# Editing a minibinder against a DUF7344 domain-containing protein

Target sequence: MGTDQPPDTSAVFELLTDARRRYVLHHLRQSREPVDVDDLAEAIVEWEADSEPQVELDDVRAALYHVHLPKLDDASIVDFERGPGTVSLCGNLEVVEPYLEMTDDD

Starting binder: SQKKKLKKLKKQQKKLLKKLEKKPDMSDKELNKLYKKQAKVLEKFLKVYKNASKSVKKEVKAAFKVAFRVLILILKKMDANEAANQ

Here is the predicted structure of the unmutated complex.
Amino acid sequence: MGTDQPPDTSAVFELLTDARRRYVLHHLRQSREPVDVDDLAEAIVEWEADSEPQVELDDVRAALYHVHLPKLDDASIVDFERGPGTVSLCGNLEVVEPYLEMTDDD
Amino acid sequence: SQKKKLKKLKKQQKKLLKKLEKKPDMSDKELNKLYKKQAKVLEKFLKVYKNASKSVKKEVKAAFKVAFRVLILILKKMDANEAANQ
Repeated sequence: MGTDQPPDTSAVFELLTDARRRYVLHHLRQSREPVDVDDLAEAIVEWEADSEPQVELDDVRAALYHVHLPKLDDASIVDFERGPGTVSLCGNLEVVEPYLEMTDDD
Repeated sequence: SQKKKLKKLKKQQKKLLKKLEKKPDMSDKELNKLYKKQAKVLEKFLKVYKNASKSVKKEVKAAFKVAFRVLILILKKMDANEAANQ
């Protein structure tokens, strides 16, 4: 299994191209414990409300479960547990973190 | 000055972004080459950022963000090519 190997620069950039994936990583950085994916989806809906007023919770949750969290988990940047529906940061975040800071909105 | 150099590089990245937005189909080979070049640009900005003063850091982030949008567009074009081949 290649999950312990850190992603190269190309893979890091691909992971950071999506605004929701960047939001997820920023959100998880502020928590010391696993975050409920449903709570994360609600936070994304609220965060997007000003620019995306028609975004629906079910669509965000589906994108997290089927697209975004699997991609981050495959790279060992997060630990996504489908059963409990939780996600937490994982060891390869340190490779991503400098680039995440550079895309940070102040 | 370093800030003026960064503003020039940011402007160059904005021109590149607009050029790519107008460019029709690009081959995977062209996109791969451009992606590798753009990744090096982003890495260079990160190196400058680590040792920069507060005001220079602000300018580096601004330039990086434009360069990152170029990278996003390159990847979007790669995804479009992949979809067309399926």

All structures and binding outcomes here are computed predictions, and none has been measured.

## Design 1: Y35W and K65S

Problem: Do Y35W and K65S weaken or strengthen the starting binder's predicted binding?

Solution: Neither; it's steady. In binder helix 2, W35 keeps a hydrogen bond to target S10, loses the one to its backbone, and gains packing against target F13 and E14. In helix 3, S65 gives up lysine's hydrogen bond to the backbone of target D104. Gains and losses may cancel. The starting binder remains the parent, the best design so far and the base for new edits.

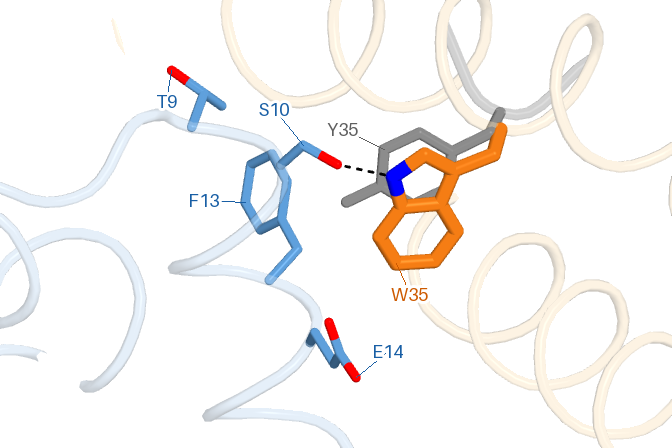
Y35W beside target T9, S10, F13 and E14, with the old side chain gray, the new one orange and target residues blue. In every panel, a dashed line is a polar contact in that particular model; the discussion ignores those that don't recur across predictions.

## Design 2: F64M and F68N

Problem: Are F64M and F68N predicted to make the binder stickier?

Solution: No, less sticky. In the parent's helix 3, F64 rests against target Y99, M102 and T103, while F68 covers target F13, L16, T17 and T103. The variant cannot be placed reliably on the target. Trading these rings for a flexible chain and a small polar amide probably costs hydrophobic packing.

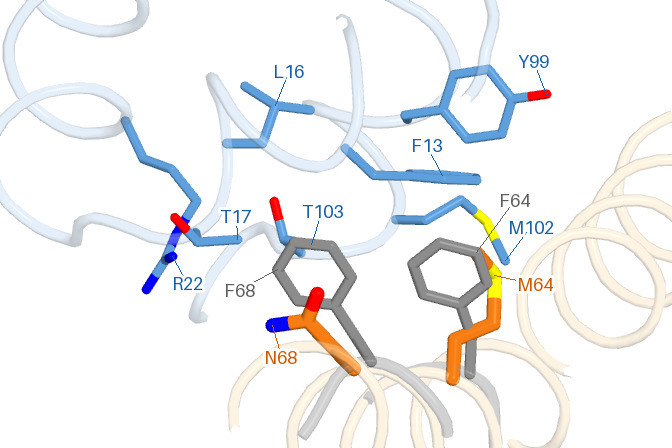
F64M and F68N laid onto the parent's pose, near target F13, L16, T17, Y99, M102 and T103.

## Design 3: F45Y and I72M

Problem: In which direction do F45Y and I72M shift predicted affinity?

Solution: Neither; it is likely unchanged. Binder position 45, in helix 2, only grazes target M102 with either ring. In helix 3, M72 meets target T17 as isoleucine did. Neither edit is kept.

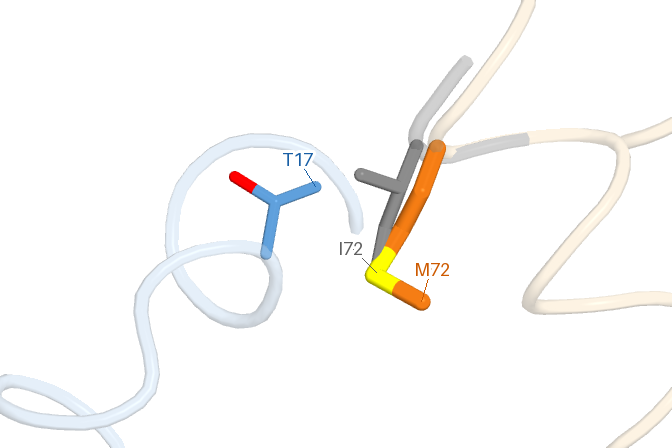
I72M next to target T17.

## Design 4: Y35L, F45W and F64M

Problem: What would you anticipate from Y35L, F45W and F64M?

Solution: A decline in predicted binding. Binder L35 lacks the hydroxyl for hydrogen bonding to target S10, W45 adds bulk at the interface's edge, and M64 removes the ring that met target Y99, M102 and T103. The bound arrangement is uncertain, and any of these edits could be responsible.

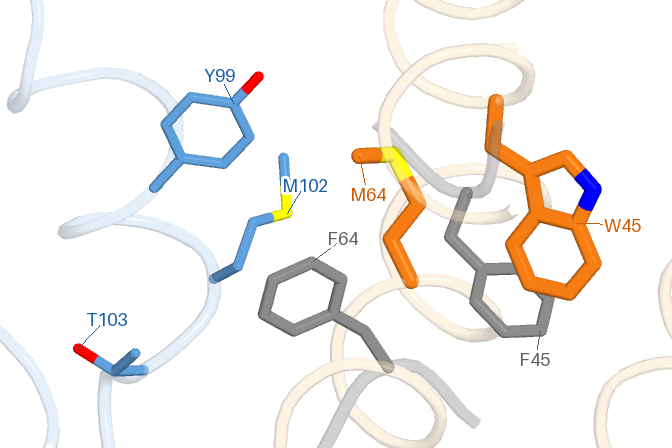
F64M and F45W with target Y99, M102 and T103.

## Design 5: E43D, F64Y and K65E

Problem: Is the E43D, F64Y and K65E variant a predicted improvement over the parent?

Solution: No, it's a large step backward, with no dependable model of the complex. E43D shortens a helix 2 side chain that hydrogen bonded to target T9. F64Y adds a hydroxyl to a largely nonpolar contact, and K65E puts an acid near target D104, D105 and D106. Charge repulsion is one plausible contributor.

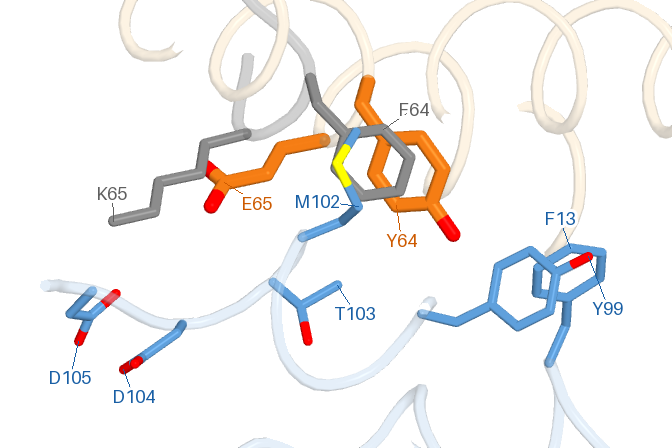
F64Y and K65E with target F13, Y99, M102, T103, D104 and D105.

## Design 6: V60A and F64G

Problem: Do V60A and F64G weaken or strengthen modelled binding?

Solution: They weaken it, and the binder's placement becomes uncertain. Binder V60 only brushed target M102, whereas F64 packed against it. Glycine removes that ring and tends to destabilize helices, so both the interface and helix 3 may suffer.

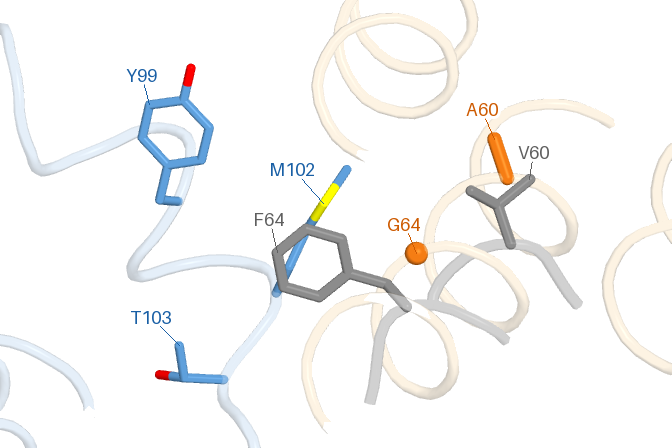
F64G and V60A near target Y99, M102 and T103.

## Design 7: L42K and L46I

Problem: Should we expect L42K and L46I to make the binder stickier?

Solution: No, it is predicted to be less sticky. In the parent's helix 2, L42 touches target F13, and L46 touches target P98, Y99 and M102. No trustworthy pose emerges, but a charge against F13 could be costly, and isoleucine's branch near the backbone may fit poorly.

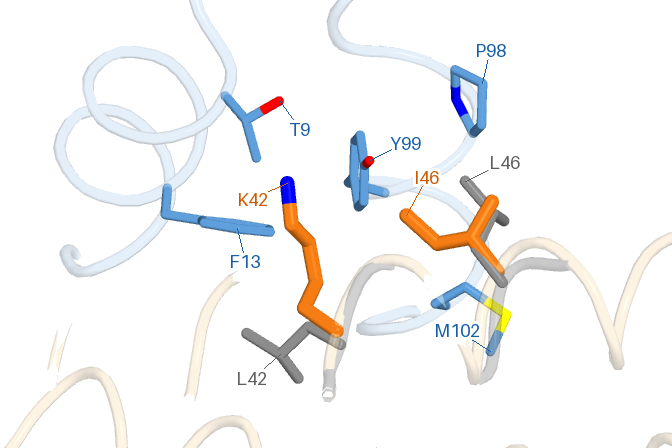
L42K and L46I laid onto the parent's pose, with target T9, F13, P98, Y99 and M102.

## Design 8: E43Y and F64M

Problem: If you tried E43Y and F64M, what would you expect?

Solution: A decline in computed binding. The binder loses the glutamate that hydrogen bonded to target T9 and the ring against target Y99, M102 and T103; its new contacts are unclear. Every design replacing F64 so far fares worse, though always alongside other edits.

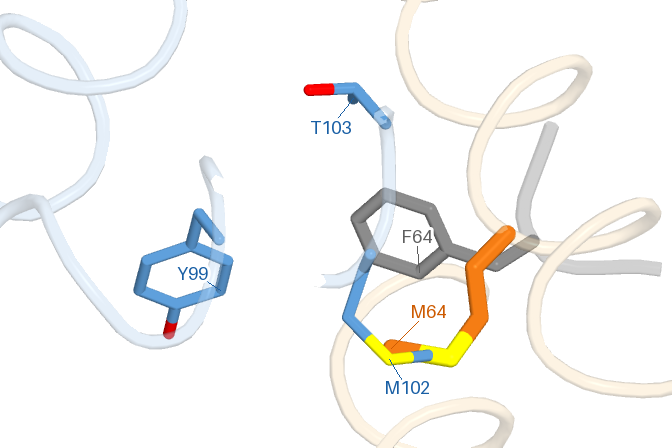
F64M laid onto the parent's pose, beside target Y99, M102 and T103.

## Design 9: L46Y

Problem: Does L46Y improve on the parent's predicted binding?

Solution: Yes, it's an improvement. Binder Y46 packs against the same target residues as leucine did: P98, Y99 and M102. Binder F64 now also reaches target F13. Aromatic rings stack well on proline and other rings, so tyrosine probably covers this patch better. This design becomes the parent.

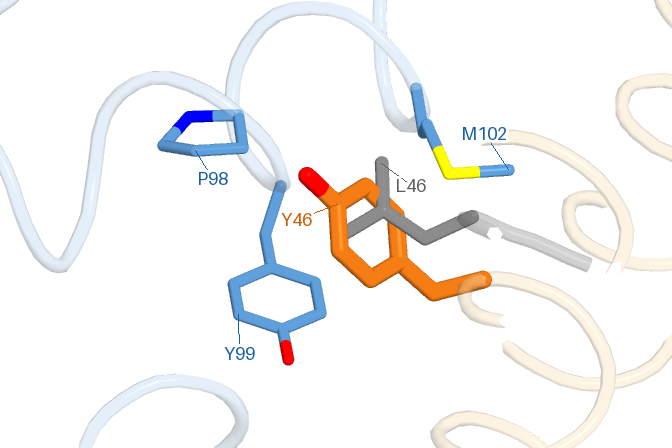
L46Y with target P98, Y99 and M102.

## Design 10: Y35R, L42V and Y49H

Problem: Is the Y35R, L42V and Y49H variant expected to bind better than the parent?

Solution: Yes, it's a predicted improvement. Binder R35 trades hydrogen bonding with target S10 for a salt bridge to target E14. Further along helix 2, the smaller V42 and H49 still touch target F13 and M102, respectively. The new charge pair may help, but its share cannot be separated from theirs. All three edits carry forward.

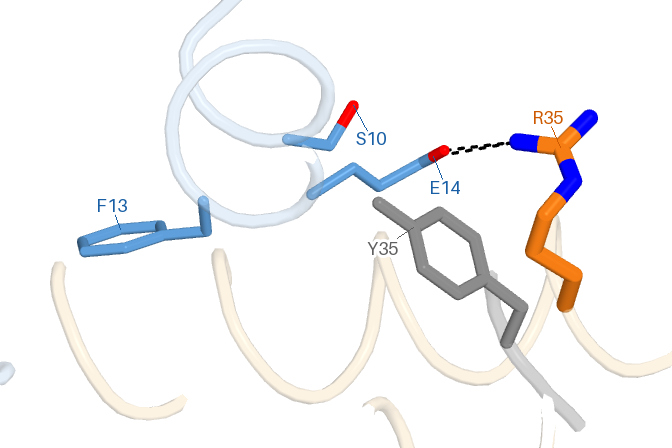
Y35R near target S10, F13 and E14.

## Design 11: E43Y, H49Y and K65R

Problem: Do E43Y, H49Y and K65R weaken or strengthen predicted binding?

Solution: They weaken it sharply. The parent's E43 lies against target T9 and S10, its H49 touches target M102, and its K65 hydrogen bonds to the backbone of target D104. Each replacement is bulkier and might crowd its site, but without a reliable pose the cause stays open.

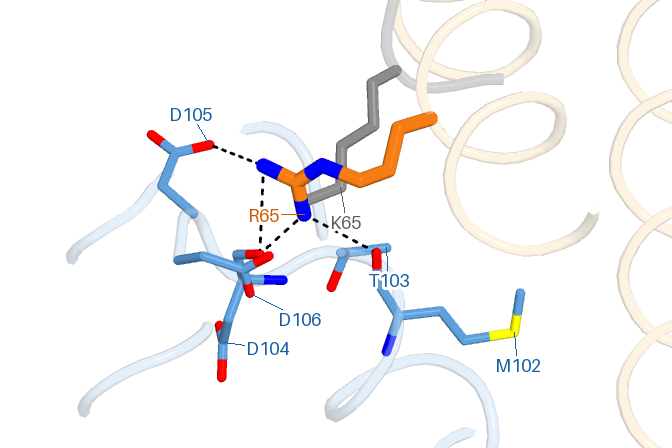
K65R alongside target M102 through D106.

## Design 12: F45Y and I72T

Problem: Do F45Y and I72T make the modelled binder stickier?

Solution: Yes, stickier. Binder Y45 has no lasting target contact, T72 keeps isoleucine's contact with target T17, and binder L75 regains packing against target E14. A smaller, more polar side chain may suit T17, though the contacts do not reveal which edit matters. Both join the parent.

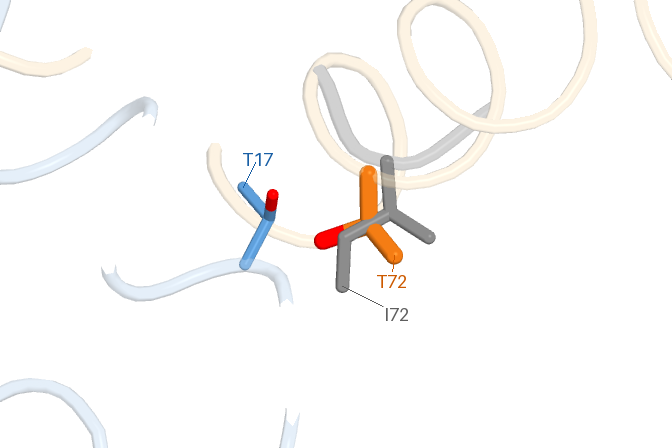
I72T beside target T17.

## Design 13: V42L

Problem: Which way does V42L move predicted affinity?

Solution: Downward, by a lot. Restoring leucine preserves contact with target F13, but its neighbors shift: binder A39 moves from target E14 to S10, and binder E43 loses its packing on S10. In this parent, the shorter valine may let helix 2 settle more favorably.

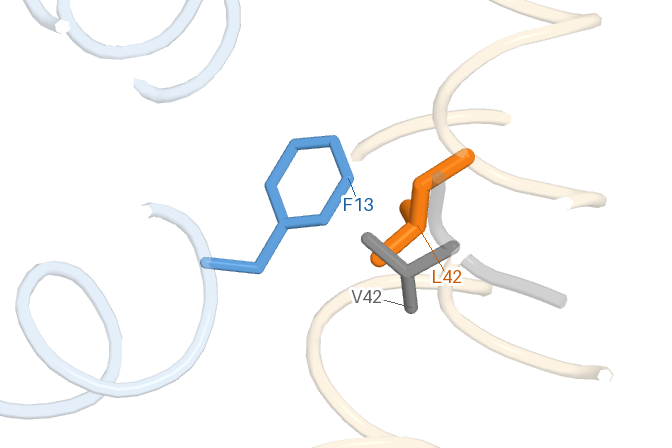
V42L next to target F13.

## Design 14: H49Y, K58P and F68L

Problem: What outcome would you anticipate from H49Y, K58P and F68L?

Solution: A steep decline in predicted binding. Binder Y49 gains a hydrogen bond to target E101, but L68 leaves target F13, L16, T17 and T103 for Y99. Binder position 58 has no stable target contact, though proline could distort helix 3. Lost packing and helix strain are both plausible causes.

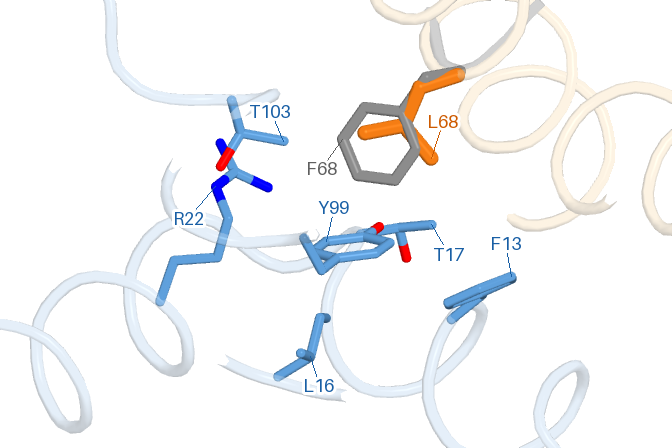
F68L with target F13, L16, T17, R22, Y99 and T103.

## Design 15: A67G

Problem: Is A67G a predicted improvement over the parent?

Solution: No, it's a big step backward. Neither residue at binder position 67 holds a target contact, so direct interactions don't explain this. Glycine may loosen helix 3 or its packing within the binder. Consistent with an indirect effect, binder A39 and E43 lose contact with target E14 and S10, respectively.

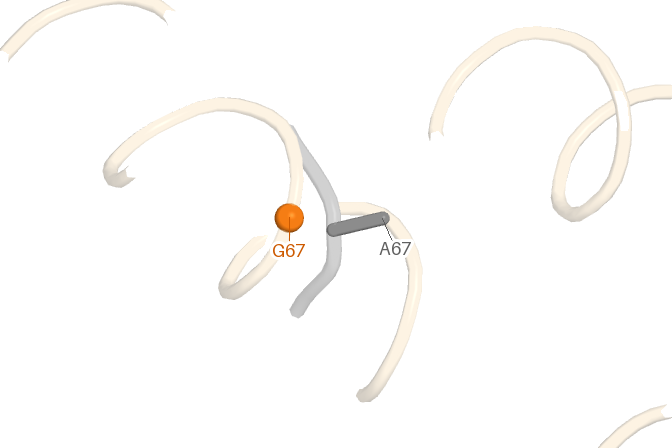
A67G, with no target residue close enough to draw.

## Design 16: E43Q, H49Y and F68L

Problem: Do E43Q, H49Y and F68L weaken or strengthen computed binding?

Solution: They weaken it. Binder Q43 removes a negative charge near target D8 but loses contact with target S10, and Y49 again hydrogen bonds to target E101. Binder L68 only skims target F13, L16, T17 and T103. Losing the ring's coverage probably outweighs any polar gains.

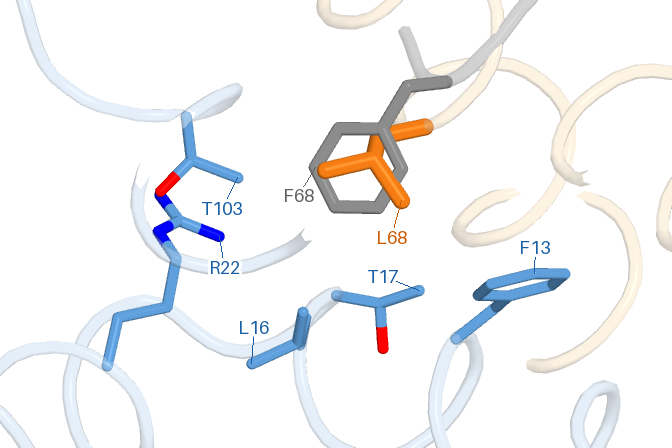
F68L near target F13, L16, T17, R22 and T103.

## Design 17: V42L and N51A

Problem: Are V42L and N51A expected to make the binder stickier?

Solution: No, the prediction is far less sticky. Binder position 51, in helix 2, makes no persistent target contact either way. L42 still meets target F13, and binder A39 and E43 shift as in design 13. Since V42L alone causes a large drop, it is the likely cause here.

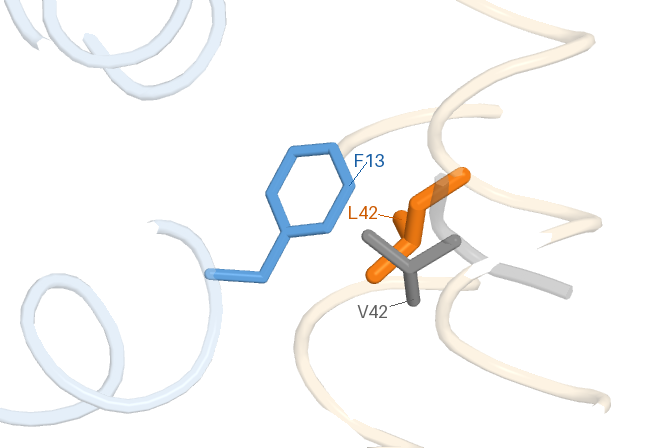
V42L beside target F13.

## Design 18: A39H and H49Y

Problem: In which direction do A39H and H49Y shift predicted affinity?

Solution: Upward; it likely rises. In helix 2, A39 merely touched target E14, whereas H39 hydrogen bonds to it and also packs against target S10. Binder Y49 keeps target M102, reaches P98 and hydrogen bonds to E101. Both edits offer a donor to a target carboxylate, which may explain the gain, though neither is tested alone. Both are kept.

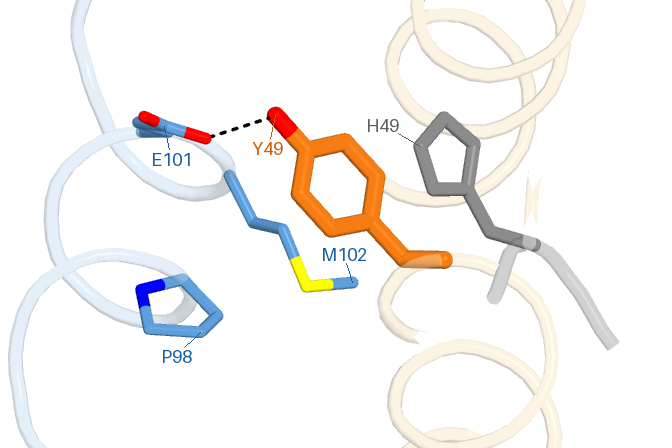
H49Y with target P98, E101 and M102.

## What this target wants from a binder

Design 18 is the best overall, with far better predicted binding than the start. It carries Y35R, A39H, L42V, F45Y, L46Y and I72T, with position 49 back to tyrosine.

Final binder: SQKKKLKKLKKQQKKLLKKLEKKPDMSDKELNKLRKKQHKVVEKYYKVYKNASKSVKKEVKAAFKVAFRVLTLILKKMDANEAANQ

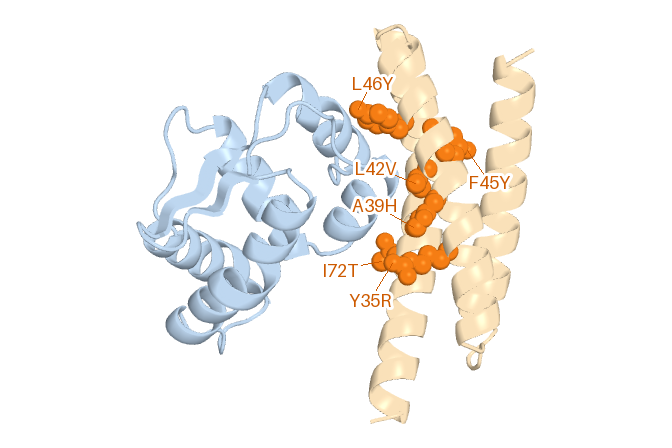
The final complex, with the target pale blue, the binder pale orange and side chains that differ from the start as orange spheres.

The predictions favor an aromatic core on binder helices 2 and 3. Y46 covers target T9, F13, P98 and Y99, while F64 and F68 together cover target F13, L16, T17, M102 and T103. Beside these rings, binder position 42 does best with a compact valine against target F13. Binder L71, T72 and L75 extend the packing to target T17.

Around that core, the predictions favor positive charges and hydrogen bond donors facing the target's acidic residues. Binder R35 and H39 engage target E14, binder Y49 and K61 meet the side chain and backbone of target E101, and binder K65 reaches target D104 and D105.

The clearest edits to avoid are V42L and A67G, each of which sharply lowers predicted binding by itself. Replacing binder E43, F64 or F68 also looks unfavorable, although that evidence comes only from combined edits.